# Substitutions in a minibinder against UPF0122 protein AB8B22_01685

The target is the UPF0122 protein AB8B22_01685, or possibly one domain of it.

Target sequence: MNKLEKLEDFLRHSILFLYYGELFSKKQREYLELYFEENSSFSEIAKKYKITRQAVYDNIKRGIKQLDEYEEKLKIFEKEKELKNKLLFLKSNFTLENLEKIIKEFDYDENLE

The site is largely helical, with exposed hydrophobic side chains bordered by charged residues and a polar loop. The binder is a three-helix protein of 63 residues.

Starting binder: MGREIALFQRSGDTRPLADFLRRNADAFLEFYNENVGDLTREELEAVLDQLDAEADAQEEAEQ

The predicted pose of the binder on its target:
Amino acid sequence: MNKLEKLEDFLRHSILFLYYGELFSKKQREYLELYFEENSSFSEIAKKYKITRQAVYDNIKRGIKQLDEYEEKLKIFEKEKELKNKLLFLKSNFTLENLEKIIKEFDYDENLE
Amino acid sequence: MGREIALFQRSGDTRPLADFLRRNADAFLEFYNENVGDLTREELEAVLDQLDAEADAQEEAEQ
Repeated sequence: MNKLEKLEDFLRHSILFLYYGELFSKKQREYLELYFEENSSFSEIAKKYKITRQAVYDNIKRGIKQLDEYEEKLKIFEKEKELKNKLLFLKSNFTLENLEKIIKEFDYDENLE
Repeated sequence: MGREIALFQRSGDTRPLADFLRRNADAFLEFYNENVGDLTREELEAVLDQLDAEADAQEEAEQ
């Protein structure tokens, strides 16, 4: 993974934590809050909880994997982003036809995945 | 500072995120380079400039 892709991945996980953070246990959520919301380093978190830096890393790594699994199954961020883009397009290009096309995307279609 | 990063991304306009990261670049890079990856300030600025360009292009297309 190149440097820019790694940065983008970190930023993506920070937003996934906003969507899915409440699905974690309180203890796991606390580690992820310090990491994603406070930007505490592994060393700082380790000092706070009096555990090793490796234990913090393992906790955060597991949390990140779970965030990816939640988004893979639920796709809340992807779908919200898609809806916002459609609404922005409609705001700039309003016709009843364009509105009806967007609404129709919520209709049942046996070929949708 | 991370909470602001997440909240700015949810808005769909990346320019507030880019502005925030520019104002806090030293602190962000200190955290990032210790825990996540390996990023120079020049590389960070390039990404932020790209995000601004993409947001500007999207806004222009919406008019």

Binder helix 1 lies along target Leu11, Ile15 and Leu18. Helix 2 sets Phe28, Phe31 and Tyr32 around target Phe10, and helix 3 meets target Lys3, Leu4 and Leu7. Every structure and change in binding here is computed, not measured. Each step makes substitutions in the running best, initially the starting binder.

## Step 1: tyrosine 32 to threonine, glutamine 58 to leucine

This pair comes out far behind in the prediction. Binder Tyr32 had covered target Leu7 and Phe10 and hydrogen-bonded to that leucine's backbone, while binder Gln58 had no steady contact. Losing the ring is the likelier cause, but the variant cannot be placed reliably.

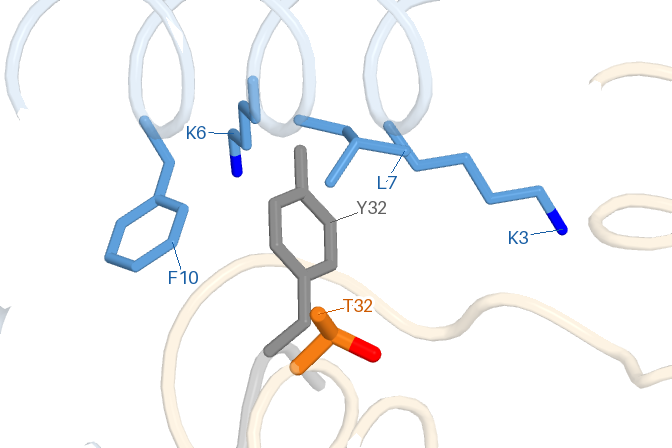
Tyrosine 32 to threonine, with the old side chain gray, the new one orange, and target Lys3, Lys6, Leu7 and Phe10 blue. Each close-up shows one of several predicted models, with close polar atoms joined by dashes; the text counts only contacts that most of the models share.

## Step 2: phenylalanine 31 to isoleucine, asparagine 35 to phenylalanine

The prediction puts this variant behind, with its position uncertain. Binder Phe31 had rested against target Phe10, Tyr35, Asn39 and Ser40, and binder Asn35 had hydrogen-bonded to the backbone of target Phe42. Either the flat ring or the amide could be missed.

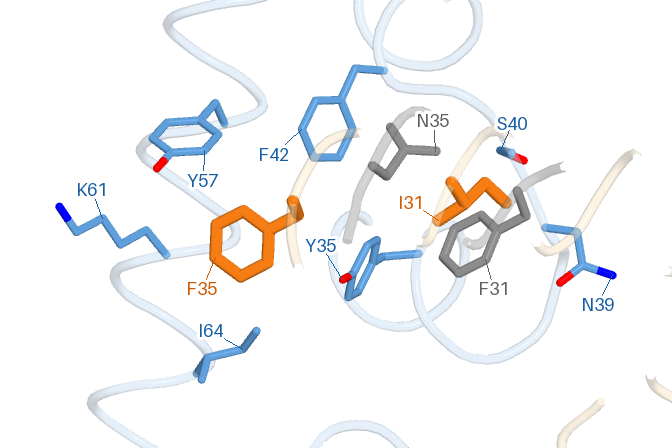
Phenylalanine 31 to isoleucine and asparagine 35 to phenylalanine, with target Tyr35, Asn39, Ser40 and Phe42.

## Step 3: phenylalanine 31 to threonine, glutamate 43 to tryptophan

Predicted binding falls far behind. The same ring goes, along with binder Glu43's salt bridge to target Lys3. No dependable pose shows what the replacements do.

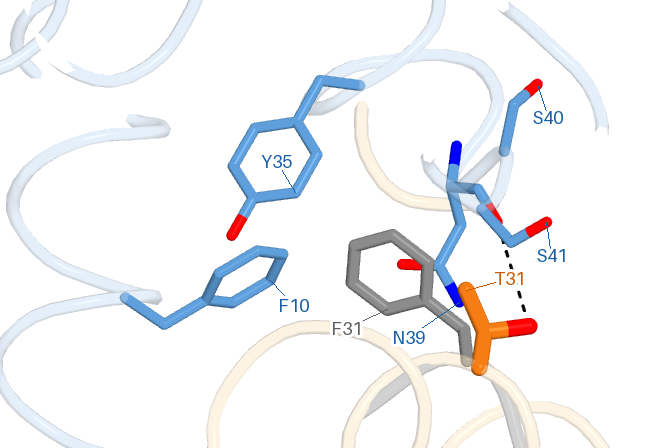
Phenylalanine 31 to threonine, with target Phe10, Tyr35 and Asn39.

## Step 4: arginine 3 to valine, leucine 39 to lysine, glutamate 62 to phenylalanine

These come out far behind in the prediction, again without a trustworthy complex. Valine cannot keep binder Arg3's salt bridge to target Glu37, and lysine brings positive charge where binder Leu39 touched target Lys3 and Leu7. Both plausibly hurt; binder Glu62 had no lasting contact.

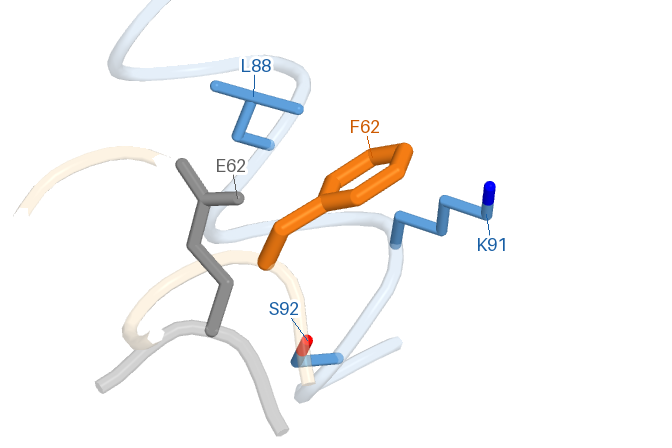
Glutamate 62 to phenylalanine, with target Leu88, Lys91 and Ser92.

## Step 5: arginine 10 to proline, glutamate 34 to tryptophan

The variant lands far behind in the prediction, its placement unresolved. Binder Arg10 had paired with target Glu80, and binder Glu34 had hydrogen-bonded to target Ser43. Beyond the loss of those side chains, proline may disrupt helix 1, since it lacks a backbone amide hydrogen.

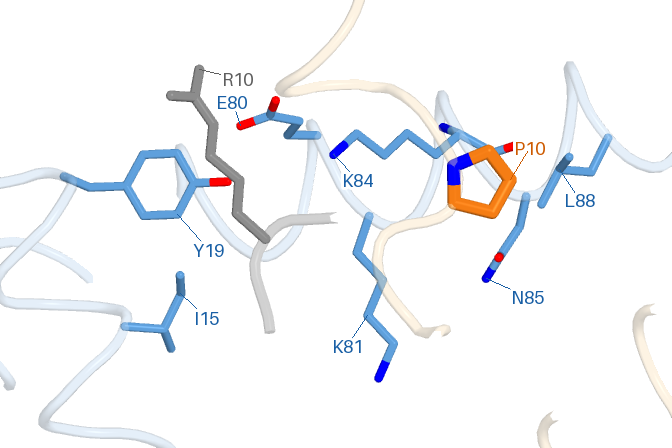
Arginine 10 to proline, laid onto the earlier design's pose, with target Ile15, Tyr19 and Glu80.

## Step 6: glutamine 9 to phenylalanine, phenylalanine 31 to tyrosine

In the prediction, this pair comes out behind. Binder Phe9 still touches target Leu11 and Ile15 but gives up glutamine's hydrogen bond to target Ser14. Binder Tyr31 bonds to the backbone of target Tyr35 while losing packing against that residue and target Ser40. The new bond may not repay those losses.

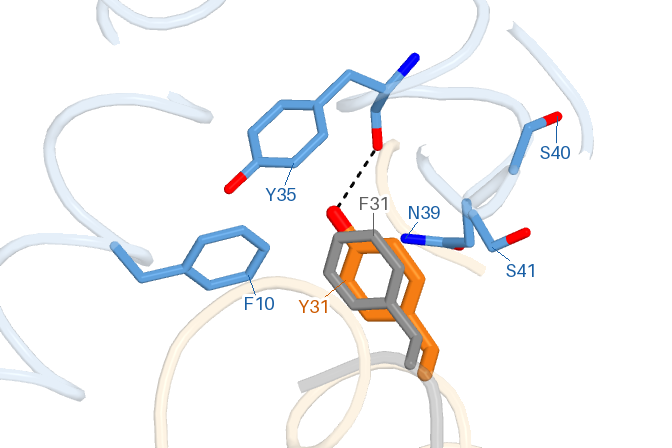
Phenylalanine 31 to tyrosine, with target Phe10, Tyr35 and Ser40.

## Step 7: serine 11 to alanine, valine 47 to tyrosine

This pair comes out far ahead in the prediction and becomes the running best. Binder Val47 reached target Leu4 and Leu7; tyrosine keeps both and extends to target Glu8 and Leu11, about a helical turn farther. Binder Ala11 makes a backbone hydrogen bond to target Lys84, which serine only grazed. Broader cover of the leucines is an appealing explanation, but alanine also favors helices, and the contributions cannot be separated.

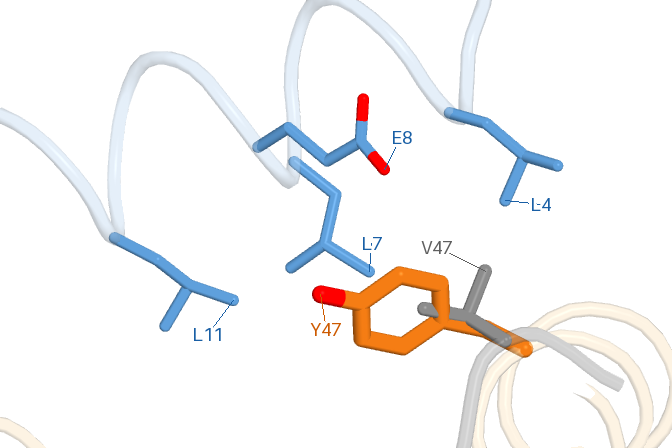
Valine 47 to tyrosine, with target Leu4, Leu7, Glu8 and Leu11.

## Step 8: glutamine 9 to leucine, phenylalanine 31 to tryptophan, alanine 46 to isoleucine

The prediction has these about level with the running best, which stays. Binder Trp31 preserves packing with target Phe10 and Tyr35 and bonds to the backbone of target Asn39 and Ser40. Binder Leu9 keeps glutamine's contacts, and binder Ile46 reaches target Leu4. Losses elsewhere, including the salt bridge to target Glu80, may offset the gains.

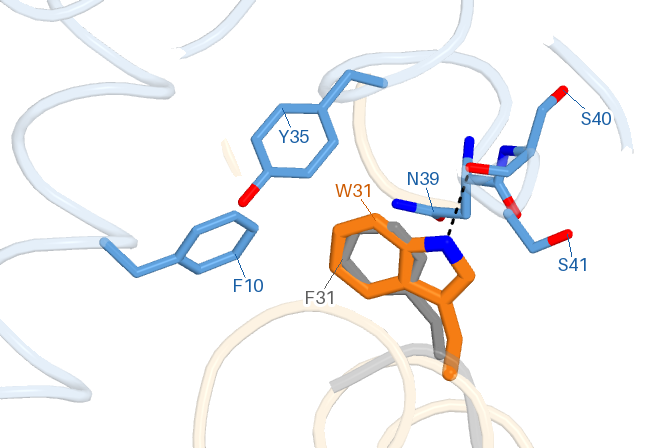
Phenylalanine 31 to tryptophan, with target Phe10, Tyr35 and Asn39.

## Step 9: phenylalanine 31 to tryptophan, threonine 40 to serine

Predicted binding is again about level, and neither substitution is kept. Binder Trp31 repeats its contacts, while binder position 40 has no steady partner before or after. Tryptophan thus looks tolerated, though its extra hydrogen bonds bring no evident advantage.

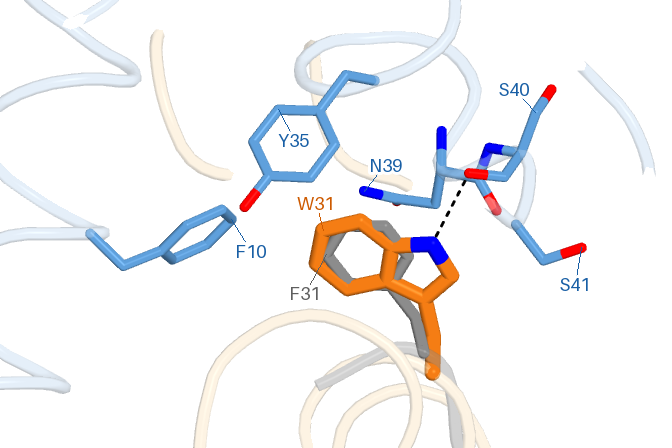
Phenylalanine 31 to tryptophan, with target Asn39, Ser40 and Ser41.

## Step 10: phenylalanine 20 to threonine, phenylalanine 31 to tryptophan, aspartate 38 to proline

Here the design comes out far behind in the prediction. Tryptophan behaves as before, so suspicion falls on its companions. Binder Pro38 touches target Lys3 but loses aspartate's salt bridge and backbone hydrogen bond to it. Binder position 20 does not engage the target, although its ring might have supported the fold.

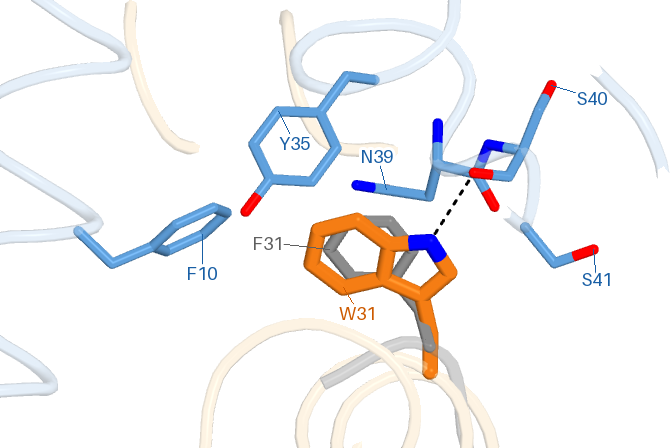
Phenylalanine 31 to tryptophan, with target Phe10, Tyr35 and Ser40.

## Step 11: arginine 23 to glutamate, phenylalanine 31 to arginine, tyrosine 47 to phenylalanine

The trio finishes behind in the prediction. Binder Phe47 retains tyrosine's packing partners, and binder position 23 stays off the interface. Binder Arg31 gains a salt bridge to target Glu44 but leaves target Phe10 and Tyr35, making lost aromatic packing the likeliest cost.

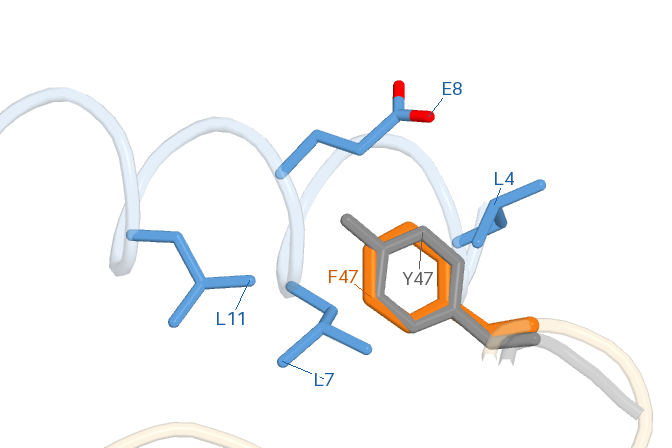
Tyrosine 47 to phenylalanine, with target Leu4, Leu7, Glu8 and Leu11.

## Step 12: leucine 7 to phenylalanine, phenylalanine 31 to methionine, tyrosine 47 to isoleucine

The prediction places this combination far behind. Binder Phe7 loses leucine's contact with target Leu18, and binder Met31 misses target Tyr35 and Ser40. Binder Ile47 touches only target Lys3 and Leu4, suggesting that hydrophobicity there needs a ring's reach, though any of these losses could contribute.

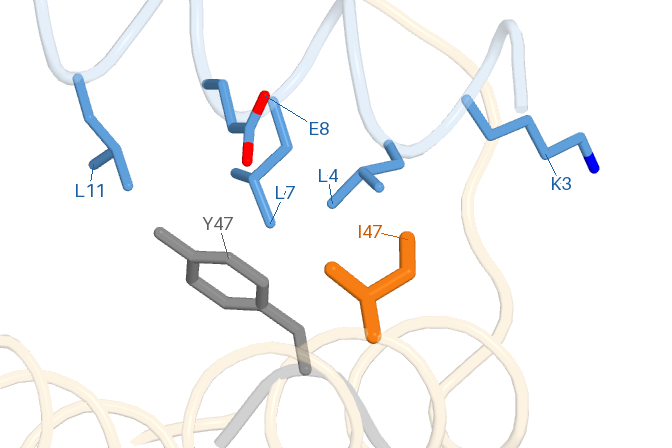
Tyrosine 47 to isoleucine, with target Lys3, Leu4, Leu7 and Leu11.

## Step 13: alanine 6 to leucine, asparagine 35 to aspartate, aspartate 38 to tyrosine

These come out roughly even in the prediction and are not carried forward. Binder Asp35 keeps the bond to target Phe42's backbone and adds a salt bridge to target Arg53, while binder Tyr38 surrenders the one to target Lys3. Binder Leu6 trades target Leu18 for Glu37. The exchanges may simply cancel.

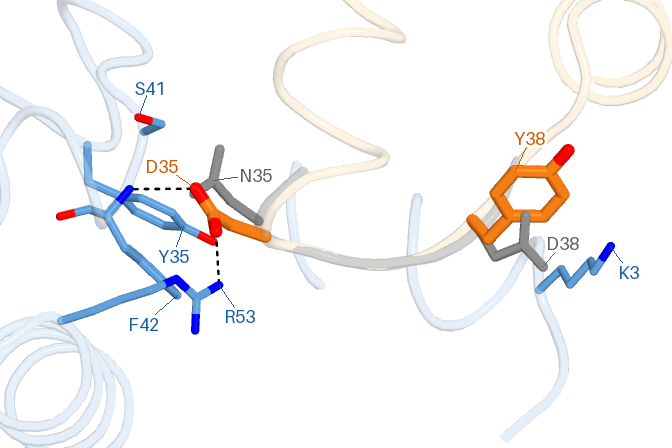
Asparagine 35 to aspartate and aspartate 38 to tyrosine, with target Lys3, Phe42 and Arg53.

## Step 14: glycine 12 to aspartate, phenylalanine 31 to glutamine, glutamate 43 to glutamine

Predicted binding ends up behind. Binder Gln31 bonds to the target backbone but leaves target Phe10, and neutral binder Gln43 cannot form a salt bridge with target Lys3. Binder Asp12's new contact with target Leu88 apparently does not compensate.

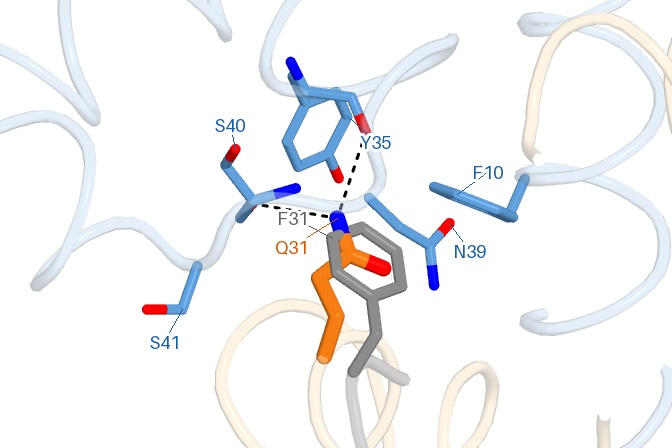
Phenylalanine 31 to glutamine, with target Phe10, Tyr35 and Ser40.

## Step 15: alanine 6 to valine, arginine 10 to asparagine, phenylalanine 31 to serine

This set also comes out behind in the prediction. Binder Ser31 replaces the ring's packing with a bond to target Asn39's backbone. Binder Asn10 loses arginine's contacts with target Leu18, Tyr19 and Glu80, and binder Val6 loses target Ser14. The shorter side chains at 10 and 31 probably leave too much surface uncovered.

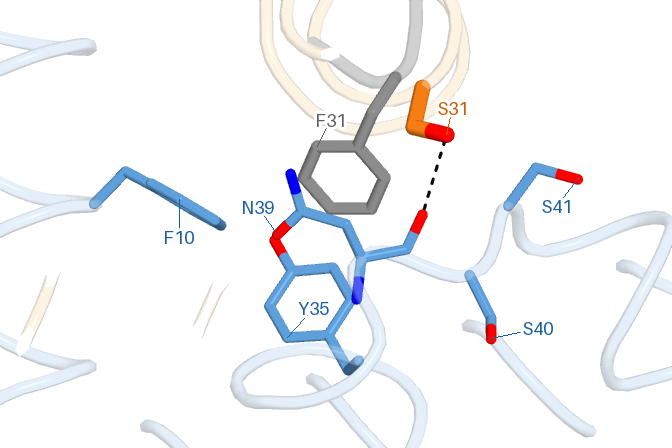
Phenylalanine 31 to serine, with target Phe10, Tyr35 and Asn39.

## Step 16: aspartate 19 to glutamine, leucine 21 to phenylalanine, glutamate 62 to glutamine

Together these come out ahead in the prediction and are kept. Binder Phe21 reaches target Leu11, where leucine made no steady contact, although binder Arg10 loses its salt bridge to target Glu80. Added hydrophobic cover may explain the gain. Neither glutamine engages the target, but removing two negative charges could also matter.

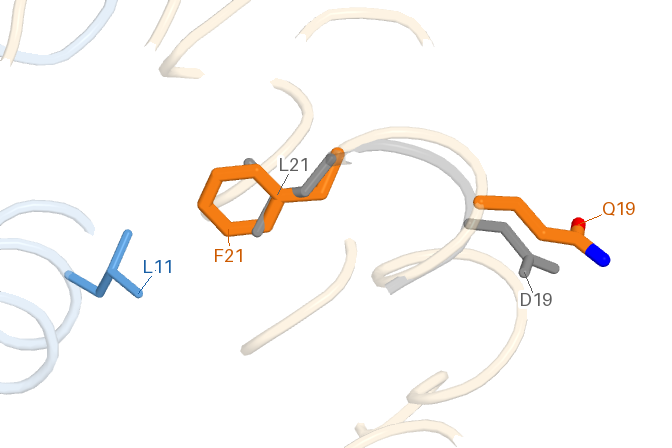
Leucine 21 to phenylalanine and aspartate 19 to glutamine, with target Leu11.

## What this target wants from a binder

The overall best combines Ala11 and Tyr47 with Gln19, Phe21 and Gln62. It comes out far ahead of the start in the prediction, with a confidently modelled interface.

Final binder: MGREIALFQRAGDTRPLAQFFRRNADAFLEFYNENVGDLTREELEAYLDQLDAEADAQEEAQQ

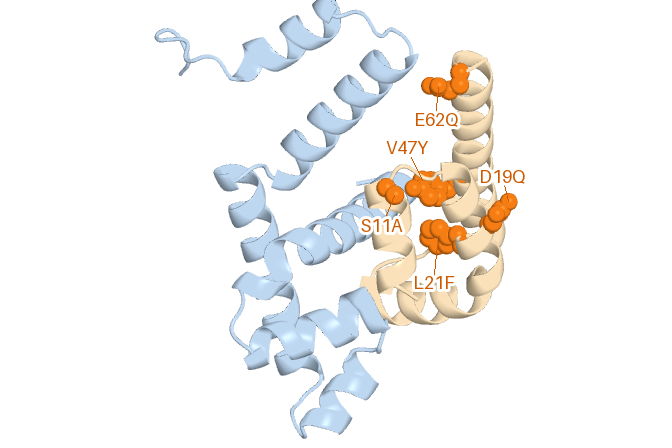
The final complex, with the target pale blue, the binder pale orange, and side chains that differ from the start as orange spheres.

The predictions favor aromatic cover of the target's first helix: binder Phe28, Phe31 and Tyr32 around target Phe10, binder Tyr47 across target Leu4, Leu7 and Leu11, and binder Phe21 against that last leucine. At binder position 31, phenylalanine or tryptophan appears suitable. Every other replacement there accompanies a predicted loss, though always alongside other substitutions.

Around this patch, the predictions favor complementary polar groups: binder Arg3 against target Glu37, binder Asp38 and Glu43 beside target Lys3, and a hydrogen-bonding side chain at binder position 35 for the backbone of target Phe42. They also favor long binder Arg10 over target Leu18 and Tyr19. With the same caution about combined substitutions, they argue against shrinking the interface rings, trading their packing for polar contacts, or putting proline at binder positions 10 or 38.